# Antibody substitutions against ribosomal protein L22

The starting design is an antibody Fv that sits, mainly through its heavy chain, on a helical face of 50S ribosomal protein L22 from Bacteria candidate phyla. All structures and binding effects here are computed predictions, not measurements.

Target: MESFAYQKYLRISSKKLVRLVSPLRGTSVEEALAAMQQLPSPHTNLVAKAIKSAYANLKVKKEEDISEKDAIIKSVIVEQSFRLKRLNPRARGRRDIIHRRFSHLKCVVTDEVSSNR

Starting design: VH: DVQLQESGPSLVKPSQTLSLTCSVTGDSVEPKIYSWIRKFPGNRLEYMGFVFNKEYNYYNPSLKSRISITRDTSKNQYYLDLNSVTTEDTATYYCANAGNDYWGQGTLVTVSA VL: DIVLTQSPATLSVTPGNSVSLSCRASQSIGDYLHWYQQKSHESPRLLIKYGWMLESGIPSRFSGSGSGTDFTLSINSVETEDFGMYFCQQTNSSPPTFGGGTKLEIK

Backbone model:
Amino acid sequence: MESFAYQKYLRISSKKLVRLVSPLRGTSVEEALAAMQQLPSPHTNLVAKAIKSAYANLKVKKEEDISEKDAIIKSVIVEQSFRLKRLNPRARGRRDIIHRRFSHLKCVVTDEVSSNR
Amino acid sequence: DVQLQESGPSLVKPSQTLSLTCSVTGDSVEPKIYSWIRKFPGNRLEYMGFVFNKEYNYYNPSLKSRISITRDTSKNQYYLDLNSVTTEDTATYYCANAGNDYWGQGTLVTVSA
Amino acid sequence: DIVLTQSPATLSVTPGNSVSLSCRASQSIGDYLHWYQQKSHESPRLLIKYGWMLESGIPSRFSGSGSGTDFTLSINSVETEDFGMYFCQQTNSSPPTFGGGTKLEIK
């Protein structure tokens, strides 16, 4: 049985986000959360939130309390979102344009251990 | 429960590579992320790093390029290599899971001529 | 690197009395502070995560408080098994760092 959660509009490029989250595949929720706490990145808290949400959703779907040690991250999917142009209000009487990159993160958790990979 | 055991030489000469193994036994669903921590004489602890997979590791910047942490998942073993050691690397070396709730017994490594 | 300063360095207490151990960070670390106990000839044992969350199997006489830069580990009614070293660790910023420890000893 599996469940998922999204974190959308993360202010980070998809390439950087993939580097941050790709090692989490196949780890338990407990391990992934612990690793995110030891990696001081401005986005680790949002990644942890996605994991916690997916795990909570799995518990609801199973209607039972499953340990974080027994819940496995099946996949972490990064999608490139749009780029926003923003006016920089710093300069008086002048405006700058800043590109802002956004990504979406989908975290899928399962109670079934994969033996492949 | 998970049990961790460090093994390797207790004495290493300066300029050599310190190599340690963490052997993991226990539950059928085993933790996959393990860290190395060392305790110097005088009770100073230093977090050394952990391994995600072959392509991604975290290493304490103070250890720069001297450190390598690898794993053999078929043996449930995790390896620490520390190159070009000096007497300042004399410490008790521990392995622990990422959550730091399971620790090995520790192994004292002395670096001495 | 974030420096964690633990005080006092040594704390002598009669069993049955209560104590508080201090850990101060050189800059704000939110609540990303964890407490460990290490008895002689043993490995460190995780007591408290995130400043206040008591780990499973740890007696309720242990508690943690604080956030930002100032953190406290409290032990109500110290027992003889509680003597040993106590370390704090921060995981807010790379690298994770530990305090220098407080030795809790019998008075």

Residues are numbered sequentially along each chain. Heavy CDR-H1 hydrogen-bonds through its backbone to target Glu31. In CDR-H2, heavy Phe50 and Phe52 together cover target Pro23, Ala35, Met36, Gln38 and Leu39, while light Tyr32 rests on target Gln37. Each mutant is built on the current lead, initially this design, and compared with it.

## Heavy Pro31→Asn, heavy Tyr58→Thr, light Ser94→Leu

Q: What do these substitutions in CDR-H1, CDR-H2 and CDR-L3 do?

A: They are predicted to weaken binding and are dropped. Heavy Pro31 lies against target Glu31 and heavy Tyr58 against target Leu39, while light Ser94 has no stable partner. The mutant cannot be placed reliably, so the cause is unclear.

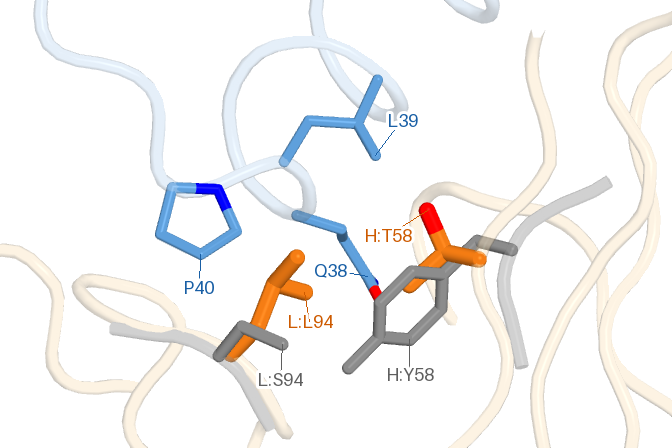
Heavy Tyr58→Thr and light Ser94→Leu, overlaid on the earlier pose near target Gln38, Leu39 and Pro40, with old side chains gray, new ones orange and target residues blue. These views use one predicted model apiece and draw its polar contacts as dashes; the text follows the consensus of the predictions, so the two can differ.

## Heavy Ile33→Trp

Q: What happens when this CDR-H1 side chain becomes an indole?

A: Binding is predicted to strengthen greatly, and the mutant becomes the current lead. Isoleucine offers only a backbone hydrogen bond to target Glu31. Tryptophan spreads over target Pro23, Leu24, Thr27, Glu31 and Ala35, probably burying surface that isoleucine cannot reach. In CDR-H3, heavy Asn97 and Ala98 also gain hydrogen bonds to target Glu31.

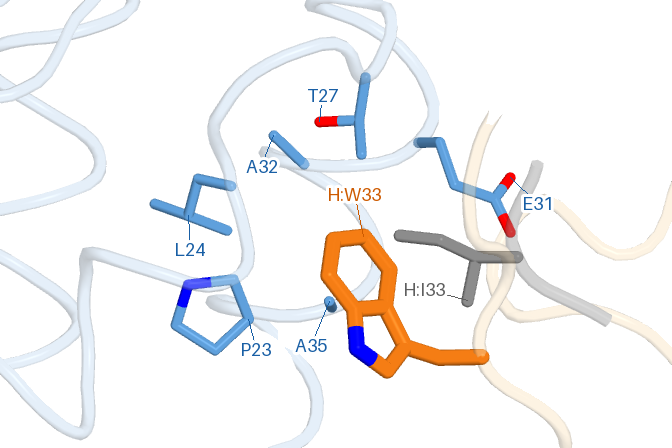
Heavy Ile33→Trp with target Pro23, Leu24, Thr27, Glu31 and Ala35.

## Heavy Lys32→His, Glu55→Asp and Tyr56→Ile

Q: How does this change to CDR-H1 and CDR-H2 fare?

A: It is expected to hurt badly and is discarded, with no dependable pose. In the current lead, heavy Lys32 touches target Glu31, heavy Glu55 forms a salt bridge with target Arg19, and heavy Tyr56 covers target Leu20 and Leu39. Shorter side chains may fall short of these partners.

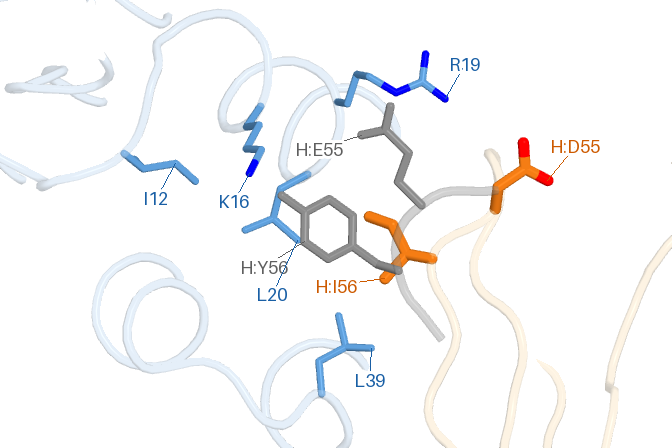
Heavy Tyr56→Ile and Glu55→Asp, overlaid on the earlier pose near target Arg19, Leu20 and Leu39.

## Heavy Gly99→Thr, light Tyr32→Phe

Q: What follows from these CDR-H3 and CDR-L1 substitutions?

A: Predicted binding is essentially unchanged, and neither is kept. Heavy Thr99 trades a backbone hydrogen bond to target Glu31 for contact with target Glu30 and Glu31, and heavy Asn97 and Ala98 lose their bonds to that Glu31. Light Phe32 still touches target Gln37 and Lys52 but cannot hydrogen-bond to the lysine. New packing may offset the lost bonds.

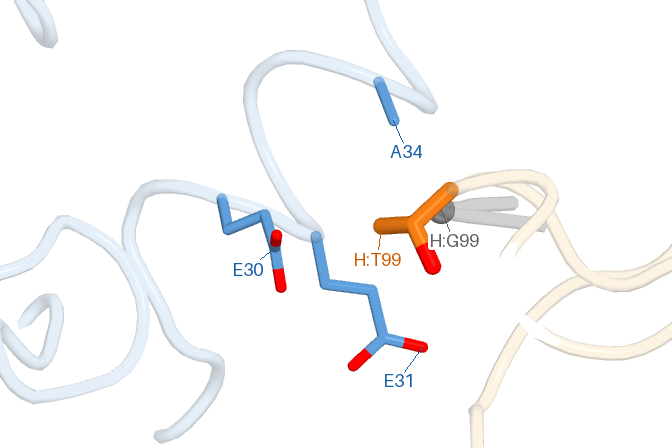
Heavy Gly99→Thr with target Glu30, Glu31 and Ala34.

## Heavy Pro31→Leu, heavy Ser35→Arg, light Ser94→Phe

Q: What is the effect of these larger side chains?

A: They are expected to hurt and are set aside. Light Phe94 settles on target Gln38 and Pro40, which serine only grazes. Heavy position 31 shifts from target Thr27 to Glu31, and heavy Arg35, like serine, hardly reaches target Gln38. Heavy Tyr56 leaves target Leu20 and Leu39, a loss that may outweigh the gains.

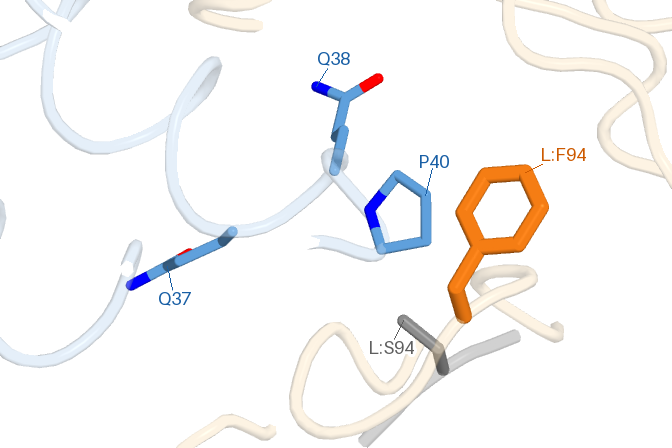
Light Ser94→Phe with target Gln37, Gln38 and Pro40.

## Heavy Tyr56→Ser, heavy Asn57→Gln, light Ser94→Thr

Q: How do these polar replacements in CDR-H2 and CDR-L3 perform?

A: They are predicted to weaken binding sharply, give no reliable pose and are dropped. Heavy Asn57 and light Ser94 only skim the area around target Pro40. Removing the heavy Tyr56 ring from target Leu20 and Leu39 is therefore the likeliest cause, though it is not tested alone.

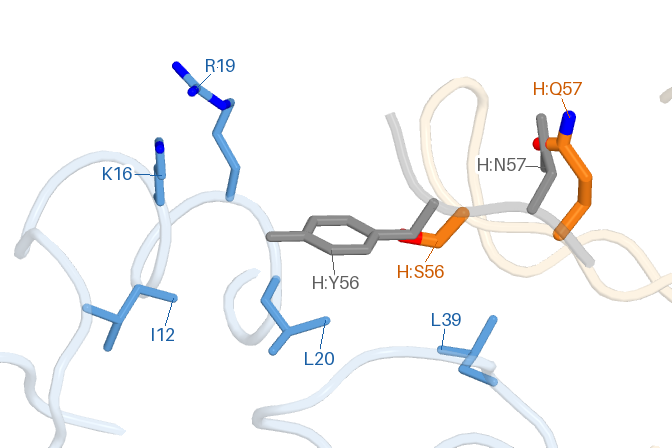
Heavy Tyr56→Ser and Asn57→Gln with target Arg19, Leu20 and Leu39.

## Heavy Lys32→Asn and Gly99→Leu

Q: What does this CDR-H1 and CDR-H3 pair do?

A: It is expected to hurt, so the current lead stands. Heavy Asn32 gives up lysine's contact with target Glu31 and merely brushes target Pro23. Heavy Leu99 lies on target Glu30 and Glu31 in place of glycine's backbone bond. Losing a positive charge near these glutamates may be the cost.

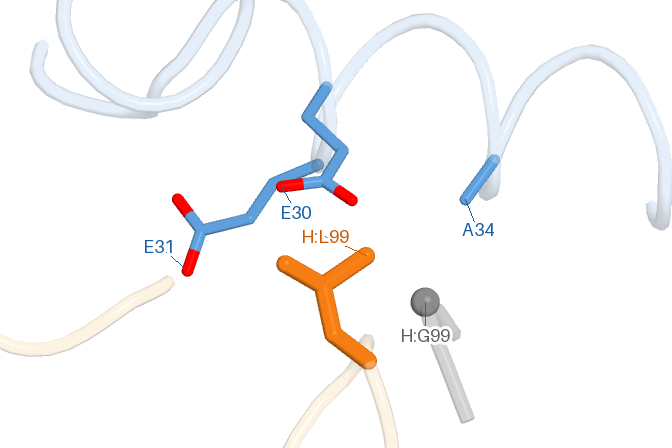
Heavy Gly99→Leu with target Glu30, Glu31 and Ala34.

## Heavy Phe50→Trp

Q: What does a larger ring do at this CDR-H2 position?

A: Binding is predicted to weaken severely, and phenylalanine stays. It fits against target Ala35, Gln38 and Leu39, whereas the tryptophan mutant has no trustworthy pose. The space is probably too tight for an indole.

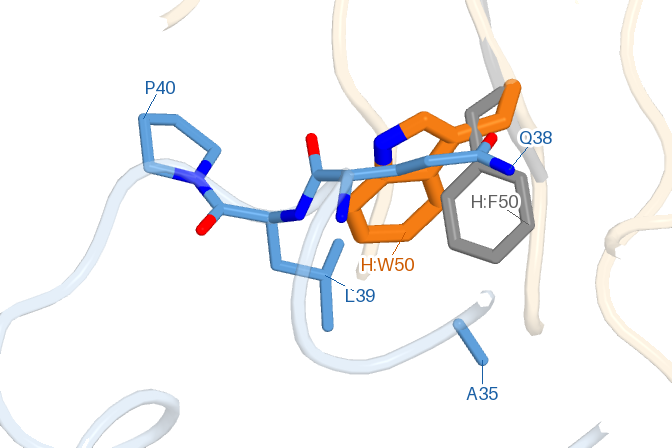
Heavy Phe50→Trp, overlaid on the earlier pose near target Ala35, Gln38 and Leu39.

## Heavy Tyr56→Ile, heavy Ala98→Gly, light Thr91→Ser

Q: What comes of shrinking these side chains?

A: The mutant is expected to hurt binding greatly and is discarded without a reliable pose. It again removes the ring covering target Leu20 and Leu39. Heavy Ala98 touches target Ala34 and Ala35 and bonds through its backbone to target Glu31 and Gln38, an arrangement that flexible glycine may loosen. Light Thr91 only grazes target Gln37.

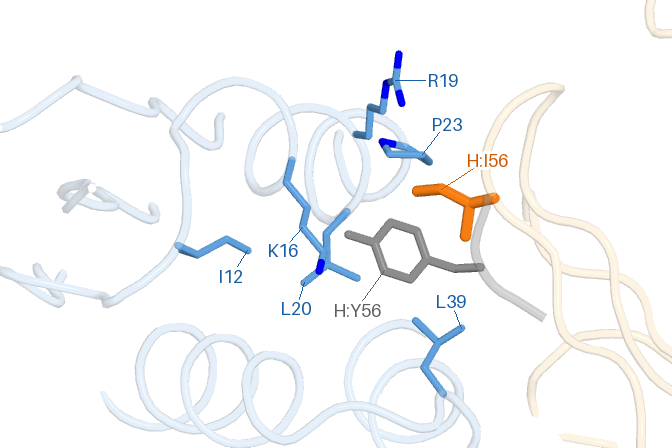
Heavy Tyr56→Ile with target Arg19, Leu20 and Leu39.

## Heavy Asn53→Ser, light Tyr32→Asp

Q: How does this CDR-H2 and CDR-L1 pair fare?

A: It is predicted to strengthen binding, and both substitutions enter the current lead. Light Asp32 gives up tyrosine's bond to target Lys52 but hydrogen-bonds to target Gln37, as light Thr91 now does too. Heavy Ser53 loses only faint contact with target Arg19 and Pro23. Polar pairing with the glutamine's amide plausibly explains the gain, though neither change is isolated.

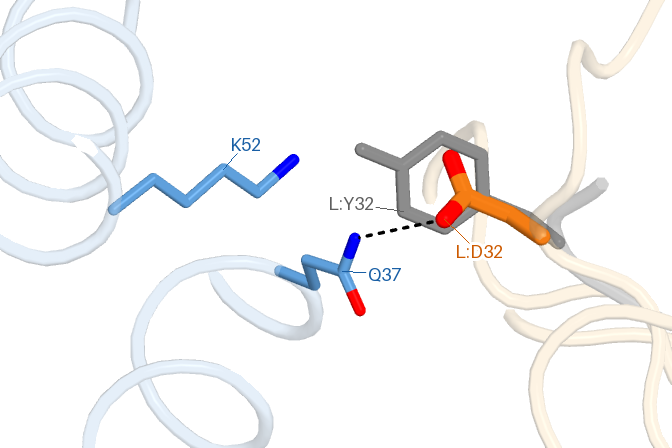
Light Tyr32→Asp with target Gln37 and Lys52.

## Heavy Pro31→Arg and Tyr58→Arg

Q: What do arginines do in CDR-H1 and CDR-H2?

A: They are expected to hurt substantially and are not kept. Heavy Arg31 leaves target Glu31 to bond with the backbone of target Arg25. Heavy Arg58 keeps tyrosine's contact with target Pro40 and adds Leu39, while heavy Gly99 loses its bond to target Glu31. The contacts poorly explain so large a drop, but charge beside nonpolar residues may contribute.

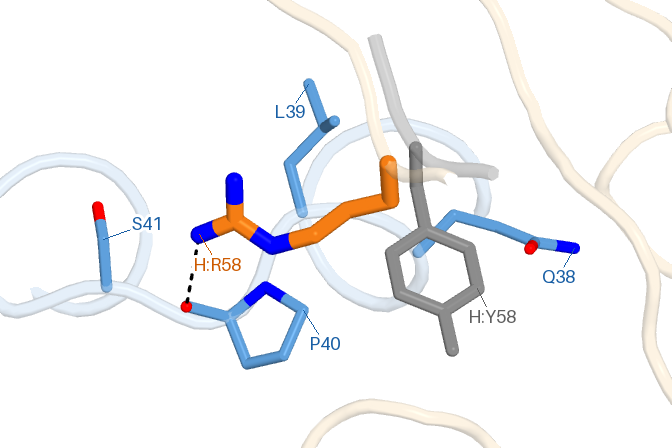
Heavy Tyr58→Arg with target Gln38, Leu39 and Pro40.

## Heavy Phe50→Val and Tyr58→Phe

Q: What results from these CDR-H2 substitutions?

A: Binding is predicted to weaken, and the current lead is retained. Heavy Phe58 still rests on target Pro40, but heavy Val50 loses target Ala35 and Leu39 and scarcely reaches Gln38. Valine probably underfills the space that tryptophan seems to overfill.

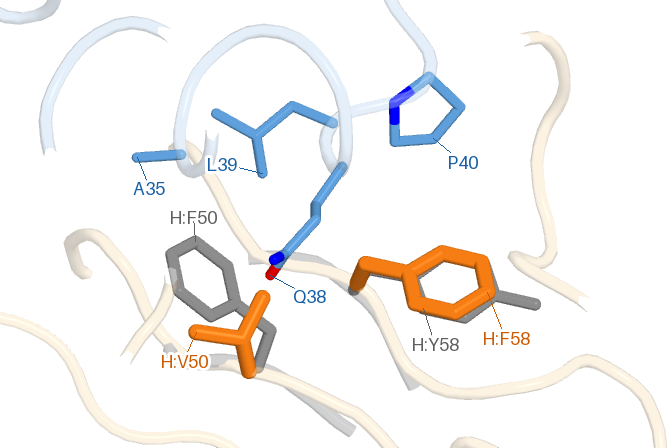
Heavy Phe50→Val and Tyr58→Phe with target Ala35, Gln38, Leu39 and Pro40.

## Heavy Phe52→Asp

Q: What happens with an acid at this CDR-H2 position?

A: It is predicted to weaken binding drastically and is dropped, with no dependable pose. Phenylalanine sits among target Leu20, Pro23, Leu24, Ala35, Met36 and Leu39. Aspartate would presumably shed water to enter this oily patch and find no charged partner there.

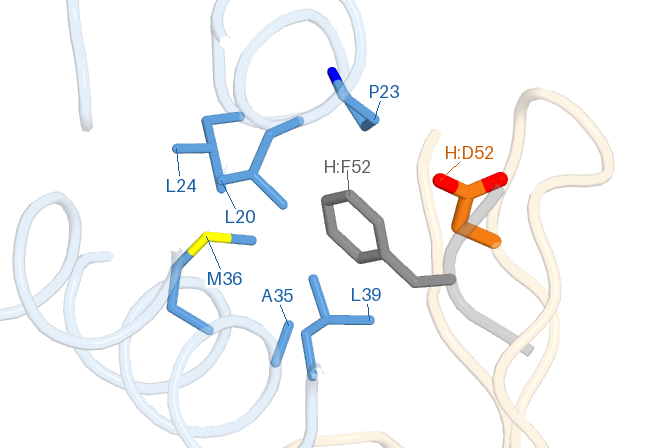
Heavy Phe52→Asp with target Leu20, Pro23, Met36 and Leu39.

## Heavy Glu30→Lys, Phe52→Leu and Gly99→Leu

Q: How does one substitution in each heavy CDR work out?

A: The combination is expected to help and becomes the current lead. Heavy Leu52 stays on target Leu20, Pro23, Met36 and Leu39, though not Leu24 or Ala35. Heavy Leu99 swaps the backbone bond to target Glu31 for contact with target Glu30 and Ala34. Heavy Lys30 has no stable partner, where glutamate brushed target Gly26, but its charge may suit the acidic stretch nearby. Credit cannot be divided, and heavy Leu99 also appears in an earlier losing mutant.

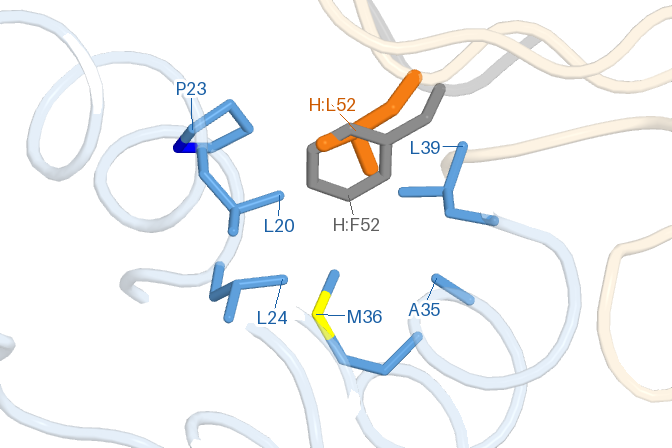
Heavy Phe52→Leu with target Leu20, Pro23, Met36 and Leu39.

## Heavy Pro31→Arg and Lys32→His

Q: What do these neighboring CDR-H1 substitutions do?

A: They are predicted to weaken binding greatly and are discarded. Heavy His32 hydrogen-bonds to target Glu31 but loses lysine's bond to the backbone of target Pro23. Heavy Arg31, like proline, only skims target Glu31, and heavy Ala98 and light Thr91 lose packing. Replacing the rigid proline may also unsettle the loop.

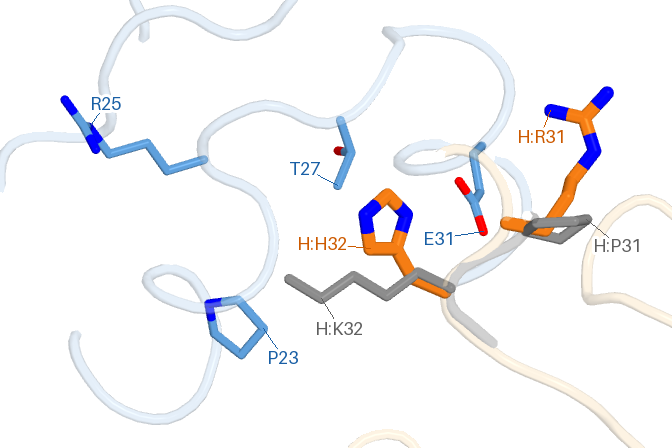
Heavy Pro31→Arg and Lys32→His with target Pro23, Arg25, Thr27 and Glu31.

## The resulting design

The best design carries heavy Glu30→Lys, Ile33→Trp, Phe52→Leu, Asn53→Ser and Gly99→Leu, plus light Tyr32→Asp. It is predicted to bind far more strongly than the start, with a confidently modelled interface.

Final design: VH: DVQLQESGPSLVKPSQTLSLTCSVTGDSVKPKWYSWIRKFPGNRLEYMGFVLSKEYNYYNPSLKSRISITRDTSKNQYYLDLNSVTTEDTATYYCANALNDYWGQGTLVTVSA VL: DIVLTQSPATLSVTPGNSVSLSCRASQSIGDDLHWYQQKSHESPRLLIKYGWMLESGIPSRFSGSGSGTDFTLSINSVETEDFGMYFCQQTNSSPPTFGGGTKLEIK

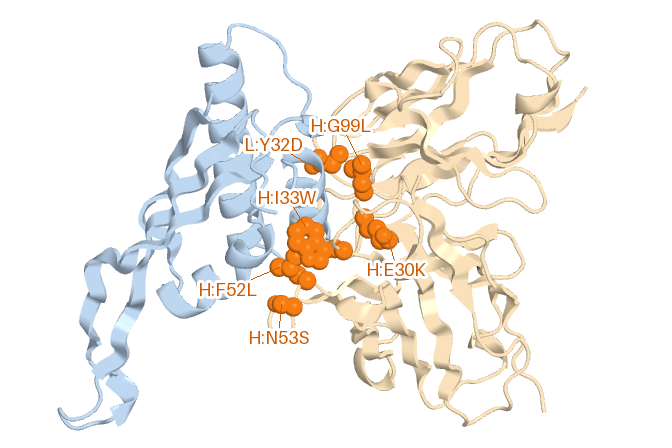
The whole final complex, with the target pale blue, the binder pale orange and side chains that differ from the start as orange spheres.

## What this target wants

The predictions favor a nonpolar center: tryptophan at heavy 33 over target Pro23, Leu24 and Ala35, phenylalanine at heavy 50, and leucine or phenylalanine at heavy 52 against target Leu20, Met36 and Leu39. Heavy Tyr56 on target Leu20 and heavy Tyr58 on target Pro40 extend it.

Around the rim, they favor polar partners: heavy Lys32 by target Pro23 and Glu31, heavy Glu55 at target Arg19, heavy Tyr47 at target Gln38, light Lys49 at target Glu30, and light Asp32 and Thr91 at target Gln37.

They argue against an acid at heavy 52 and against resizing heavy 50. Every mutant replacing heavy Pro31, Lys32, Tyr56 or Tyr58 also fares worse, so these residues are best kept, although none is changed alone.